# Swapping residues in a nanobody against urease subunit gamma

The target was urease subunit gamma from Planosporangium flavigriseum: MGLKAIPVRWKLIRTDAATKLPPWTRPVSAVNSGSSGHRVGLPESNPEGLAMYLTPRELEKLQILSMAQIAYARKARGLKLNYPEAVSIIAAAALEGAREGKTLEEAMADARTVLTKADVMEGVPELARFVQVEAVFTDGTRLVTVHGPIQ

The starting binder was a nanobody: EVQLVESGGGLVQPGGSLRLSCAASGRTDGTKYMGWYRQAPGKGRELVAGIFRVYDATGYADSVKGRFTISRDNAKNTLYLQMNSLRPEDTAVYYCAFELGYHVTKSGDPADYWGQGTLVTVSS

Predicted structure:
């Protein structure tokens, strides 16, 4: 009997191989609720250290955008990108388009412009036949589907 | 169209510093990547440092990492390369390039816009 690997993936991103990209949503541990009332960690006494709870989707966006920044730095020095790096750049382009107030169609089109086959390692275009990411547009939350994003 | 003019090259002793500038004129609002390249005599052109407008993400060739710093001044429409701890092997003609897309120009590939180059000579 073998152990079954359970893939965890970013819910904001779907690809043909997305089941092999496990985003973990970790609970941000609650600050001590301070039942005694004498606890110094109360928000009033530590405004710069106020705990910010990220929802699972906000955490996934942070992970996507952080990876994209790292991937762009590697790309800027001429390195070929691996699959997670490529997916993060594509997804980040769609997320950034939505934040800039672009339409779904514009964000999807922009996401198709950020990578070519020359920018990625061998095999990556075939693994990333499409990338889907959920983004918040001015007219609501939409699913951006980027088909063939690496040409 | 974009025109690029490099300046700041010259003769410097090993261990010295130079700051290259690349002044861009024209419509630069569509450029996504700006880079510094160099070509030593008889050699191919190589990427030295690049910067994406997105996130100001910077990357450096291993041979210059820690010694060179790429930066840009959006208000002056100028790309810079601060070169410290210069070595004789840094002797080359340095070029800036601007790209309209996200592609990073490789050695031997055309870029959307190239400057004319500025000579840096490091010699004792």
């Amino acid at each position: 009997m073998g152990l079954k690997a359970i893939p965890v993936r970013w819910k904001l991103i779907r690809t043909d191989a997305a089941t092999k990209l496990p985003p973990w949503t970790r609970p941000v541990s609650a600050v001590n609720s301070g039942s005694s009332g004498h606890r110094v960690g109360l928000p009033e006494s530590n405004p710069e250290g106020l705990a910010m709870y990220l929802t699972p989707r906000e955490l996934e966006k942070l992970q996507i955008l952080s990876m994209a920044q790292i991937a762009y730095a590697r790309k800027a020095r001429g390195l070929k990108l691996n699959y997670p790096e490529a997916v993060s750049i594509i997804a980040a382009a769609a997320l950034e388009g939505a934040r800039e107030g672009k339409t779904l169609e514009e964000a999807m089109a922009d996401a198709r412009t950020v990578l070519t086959k020359a920018d990625v390692m061998e095999g990556v275009p075939e693994l990333a036949r499409f990338v889907q990411v959920e983004a918040v547009f001015t007219d609501g939350t939409r699913l951006v589907t980027v088909h063939g994003p690496i040409q | 169209e974009v025109q690029l003019v490099e300046s700041g090259g010259g003769l410097v002793q090993p261990g010295g510093s130079l700051r290259l500038s690349c002044a861009a004129s024209g419509r630069t609002d569509g450029t996504k990547y700006m880079g510094w390249y160099r070509q030593a005599p008889g050699k191919g052109r190589e990427l030295v440092a690049g910067i994406f407008r997105v996130y100001d993400a910077t990357g450096y060739a291993d041979s210059v990492k820690g010694r060179f710093t790429i930066s840009r001044d959006n208000a002056k429409n100028t790309l810079y390369l601060q070169m410290n701890s210069l070595r004789p092997e840094d002797t080359a003609v340095y070029y800036c390039a601007f790209e309209l897309g996200y592609h990073v120009t490789k050695s031997g590939d055309p870029a959307d816009y190239w400057g004319q180059g500025t000579l840096v000579t490091v010699s004792s």

Numbering runs sequentially along each chain, without an antibody scheme. Every structure here, and every rise, fall or lack of change in binding, was a computational estimate rather than a measurement.

The site was largely helical. Target Y72 lay against the binder's F52, V54, Y55 and A57 in the CDR2 loop and Y102 in CDR3. Nearby, binder Y33 hydrogen-bonded to the backbone of target A76, and binder D62 formed a salt bridge with target R77. Each trial altered the baseline, the best design so far.

## Trial 1: S to D at position 107, P to A at position 110

Neither original CDR3 residue touched the target steadily. Following these swaps, the binder was predicted to bind more tightly, and both entered the baseline. The replacements made no lasting contact either, so contacts did not explain the gain, and neither swap could be credited alone.

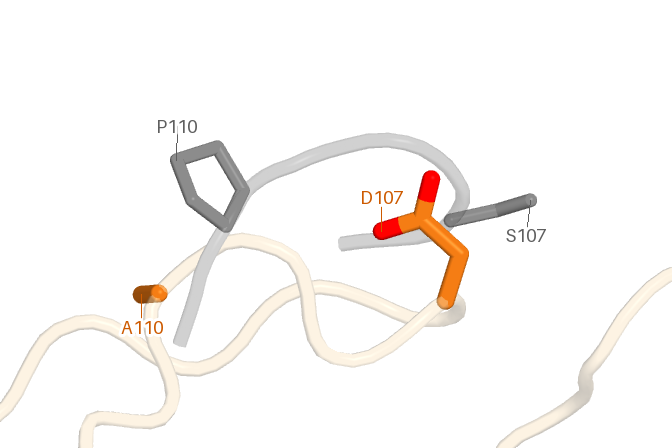
Binder positions 107 (S to D) and 110 (P to A), with old side chains gray, new ones orange and no target residue near enough to appear in blue. In every panel, a dashed line is a polar contact in that particular model; the text goes by what most predictions agree on, which may be fewer bonds.

## Trial 2: V to Y at position 54

Binder V54 rested against target Y72. The predicted consequence of tyrosine here was greatly weakened binding. The variant could not be placed reliably on the target, perhaps because the ring was too large for valine's space.

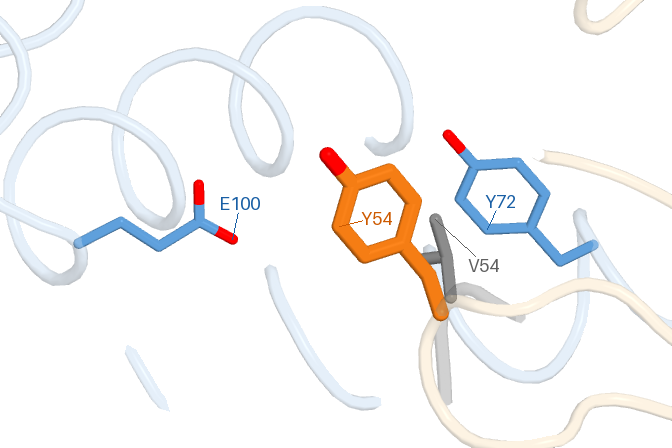
V to Y at position 54, with target Y72 and E100.

## Trial 3: Y to E at position 102

Binder Y102 lay against target Y72 and V114, its backbone hydrogen-bonded to target K75. Once glutamate replaced it, binding was expected to fall far below the baseline. E102 kept those contacts and added a hydrogen bond to target Y72, which apparently could not substitute for a broad aromatic surface.

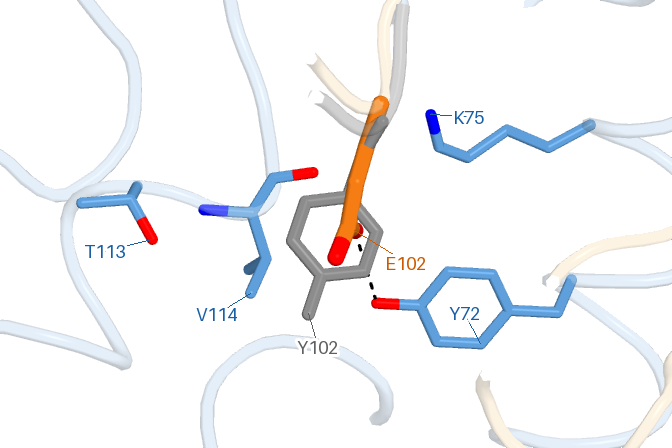
Y to E at position 102, with target Y72, K75, T113 and V114.

## Trial 4: K to D at position 106

Binder K106, in CDR3, leaned on G78 in a target loop. Introducing aspartate was predicted to make binding much weaker. No dependable bound arrangement emerged, possibly because lysine's reach or positive charge was needed.

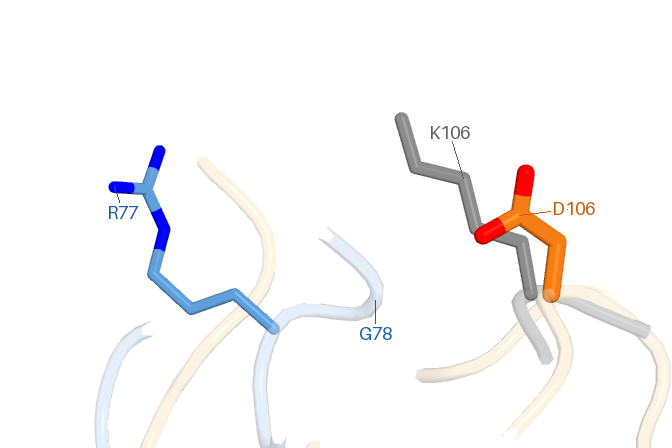
K to D at position 106, overlaid on the baseline's pose, with target R77 and G78.

## Trial 5: F to M at position 52, V to I at position 104

Binder F52 covered target Y72, K75 and A76, while binder V104 met that same lysine. Following both swaps, the binder was predicted to hold far less tightly. Its placement became uncertain. Losing the flat ring or enlarging the valine could each have spoiled the fit.

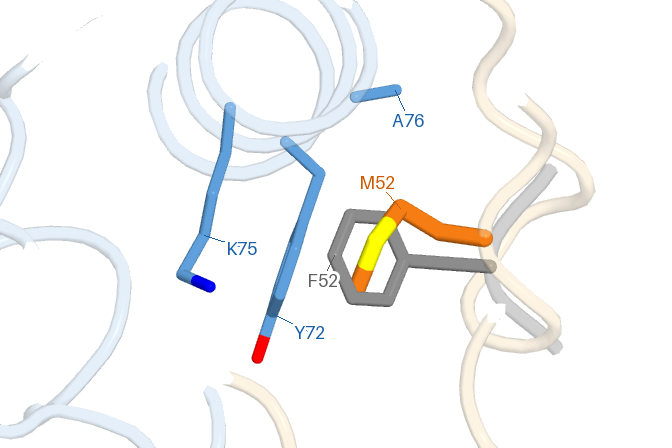
F to M at position 52, with target Y72, K75 and A76.

## Trial 6: A to V at position 57

Binder A57 sat against target Y72 and A73. The computed consequence of valine was much weaker binding. V57 kept both neighbours and reached target Q69, but binder Y55 lost contact with target A68. The branched side chain may have nudged CDR2 out of position.

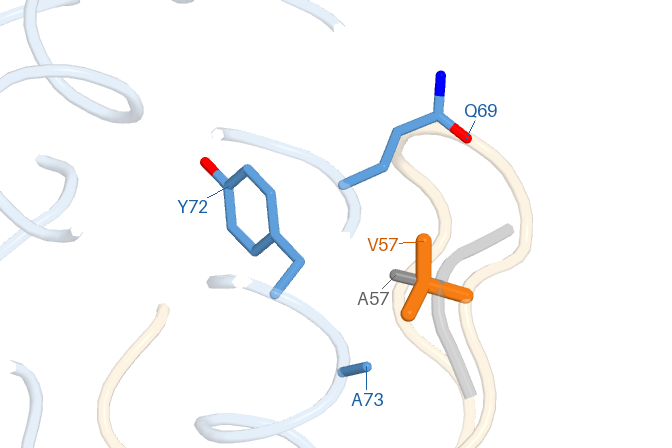
A to V at position 57, with target Q69, Y72 and A73.

## Trial 7: Y to S at position 102

This swap removed the binder ring that touched target Y72 and V114. With serine in place, binding was expected to drop steeply from the baseline. S102 retained the backbone hydrogen bond to target K75 and bonded to the backbone of target V114, but the packing vanished. As with glutamate, a new polar contact seemed a poor trade for the ring.

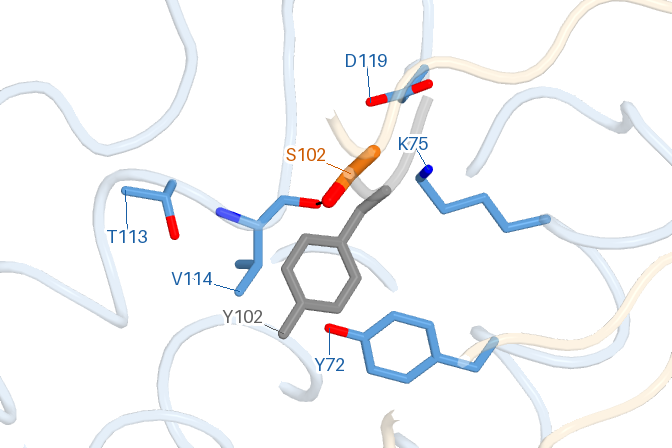
Y to S at position 102, with target Y72, K75, T113, V114 and D119.

## Trial 8: V to E at position 104

Binder V104 rested on target K75. Putting glutamate there was predicted to make binding far weaker. No trustworthy complex was found, despite the opposite charges. Valine may have suited the nonpolar stem of the lysine better than an acid did.

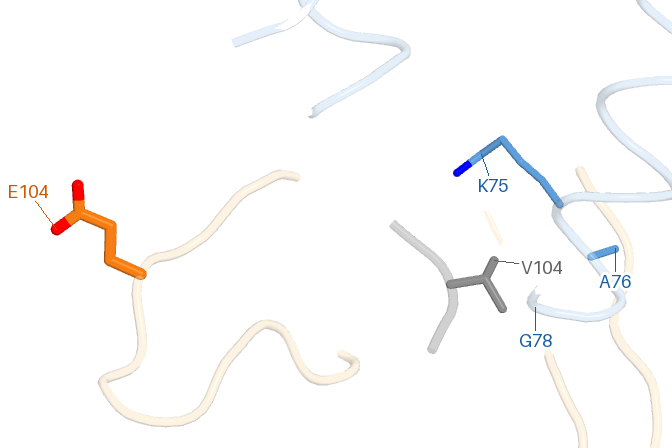
V to E at position 104, overlaid on the baseline's pose, with target K75, A76 and G78.

## Trial 9: Y to I at position 55, H to L at position 103

Binder Y55 spanned target A68, Q69 and Y72. Binder H103 touched target L115 and T116 and hydrogen-bonded to target D119. After these swaps, the binder was predicted to bind much less tightly. Its position on the target was unresolved. Either the missing tyrosine ring or leucine's inability to replace the hydrogen bond could have been responsible.

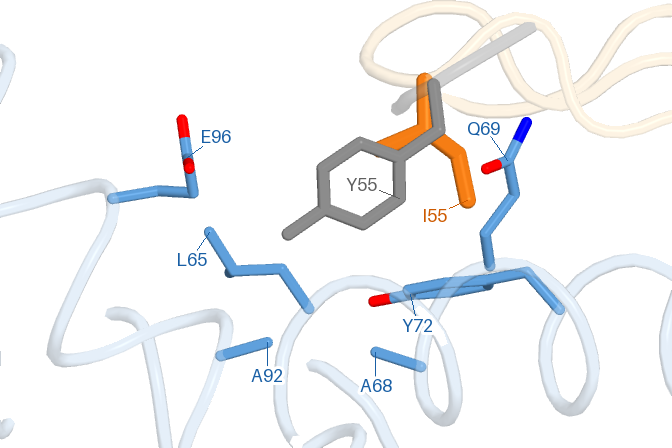
Y to I at position 55, overlaid on the baseline's pose, with target A68, Q69, Y72 and E96.

## Trial 10: K to S at position 106

Here a small, neutral residue replaced the binder lysine beside target G78. The modelled consequence was greatly weakened binding. S106 had no persistent target contact. Since serine and aspartate both fared poorly, losing lysine probably mattered in itself.

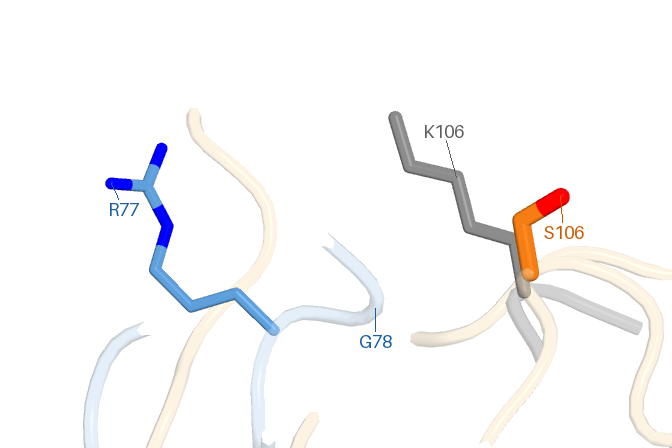
K to S at position 106, with target R77 and G78.

## Trial 11: T to I at position 58

Binder T58, in CDR2, only grazed target A73 and A76. With isoleucine, binding was expected to stay about level with the baseline, and the swap was not kept. I58 brushed the same alanines, suggesting that its extra nonpolar surface went unused. Binder K65 no longer sat near the like-charged target R77, with no evident benefit.

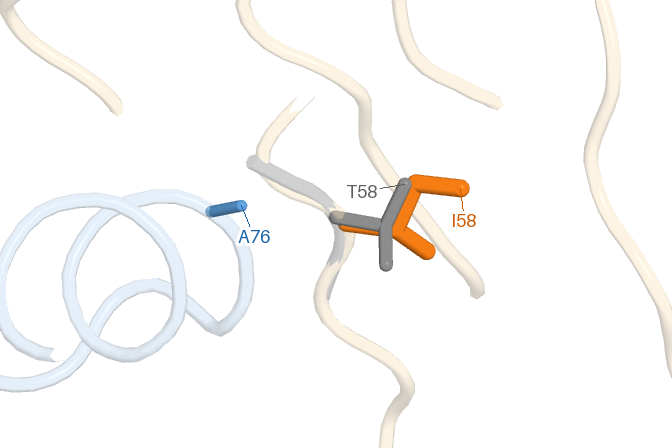
T to I at position 58, with target A76.

## Trial 12: G to K at position 59

Binder G59, in CDR2, made glancing contact with target A73, A76 and R77. Adding lysine was predicted to weaken binding greatly. The variant had no reliable placement. A long, positive side chain may have crowded the helix or been repelled by that arginine.

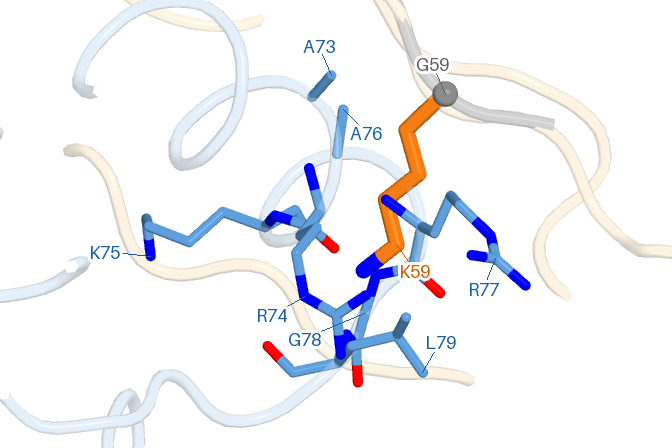
G to K at position 59, overlaid on the baseline's pose, with target A73 through L79.

## Trial 13: Y to T at position 55, T to F at position 58

Binder Y55 lay across target A68, Q69 and Y72, while binder T58 skimmed target A73 and A76. Following the pair, predicted binding was far looser. The new contacts could not be established. Losing the ring at 55 was again a plausible cause, but so was the bulk at 58.

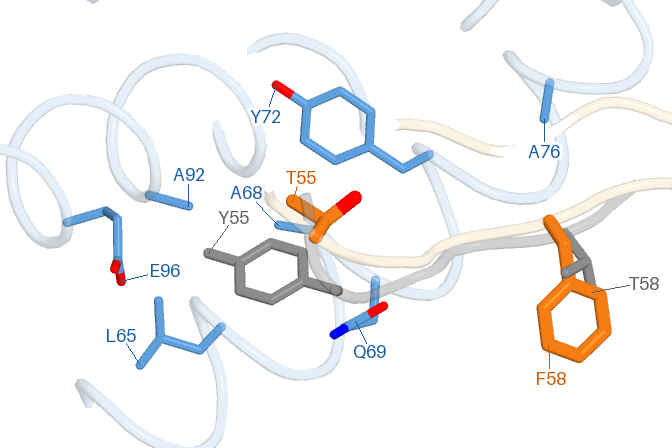
Y to T at position 55 and T to F at position 58, with target A68, Q69, Y72 and A76.

## Trial 14: F to L at position 52, Y to R at position 55

Both binder rings met target Y72 and its helical neighbours. The computed consequence of replacing them was much weaker binding. The bound arrangement was uncertain. Reduced aromatic packing was a likely reason, though the two swaps could not be separated.

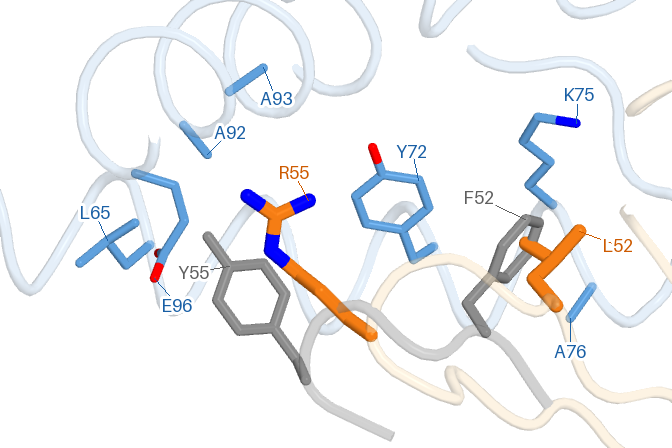
Y to R at position 55 and F to L at position 52, with target Y72, K75, A76 and E96.

## Trial 15: T to A at position 58

Binder T58 lay just within reach of target A73 and A76. Once alanine replaced it, binding was expected to increase, and the swap joined the baseline. A58 touched those residues just as lightly, but binder Y55 gained a hydrogen bond to target E96. The smaller side chain may have let CDR2 settle more favorably.

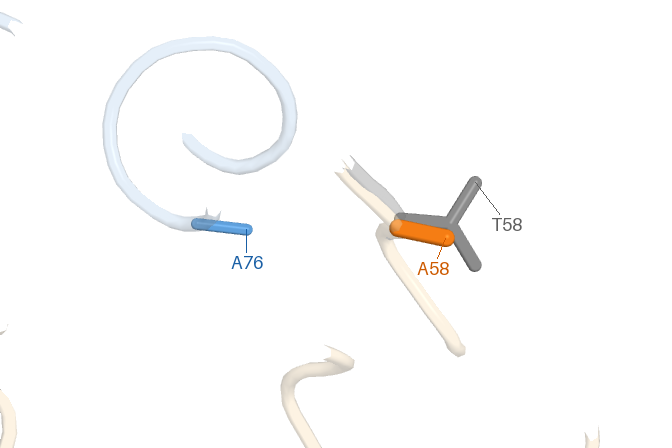
T to A at position 58, with target A76.

## The final design and what the target wants

The best design carried T to A at position 58, S to D at position 107 and P to A at position 110, and was predicted to bind far more tightly than the start: EVQLVESGGGLVQPGGSLRLSCAASGRTDGTKYMGWYRQAPGKGRELVAGIFRVYDAAGYADSVKGRFTISRDNAKNTLYLQMNSLRPEDTAVYYCAFELGYHVTKDGDAADYWGQGTLVTVSS

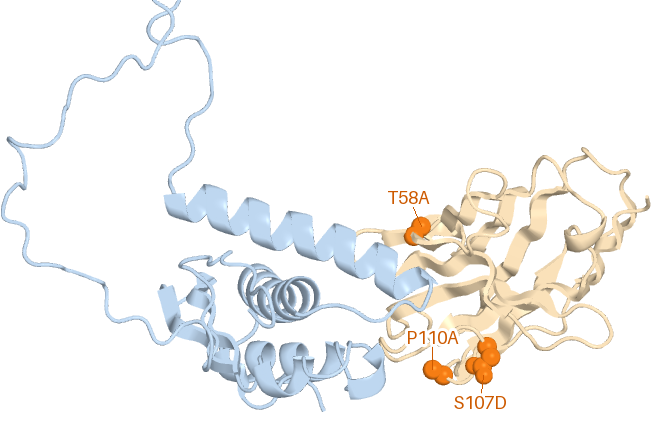
The final complex, with the target pale blue, the binder pale orange and the swapped side chains as orange spheres.

The predictions favored surrounding target Y72 with the binder's aromatic F52, Y55 and Y102 and compact V54 and A57. The case for a ring was clearest at 102, since 52 and 55 changed only in paired swaps. Binder Y33 at target A76, D62 at target R77, H103 at target D119 and K106 at target G78 extended the modelled interface.

They also favored alanine at binder position 58, glycine at 59, valine at 104, and D107 together with A110. The changes to avoid were extra bulk at 54, 57 or 59, glutamate or serine at 102, an acid at 104, and loss of the lysine at 106.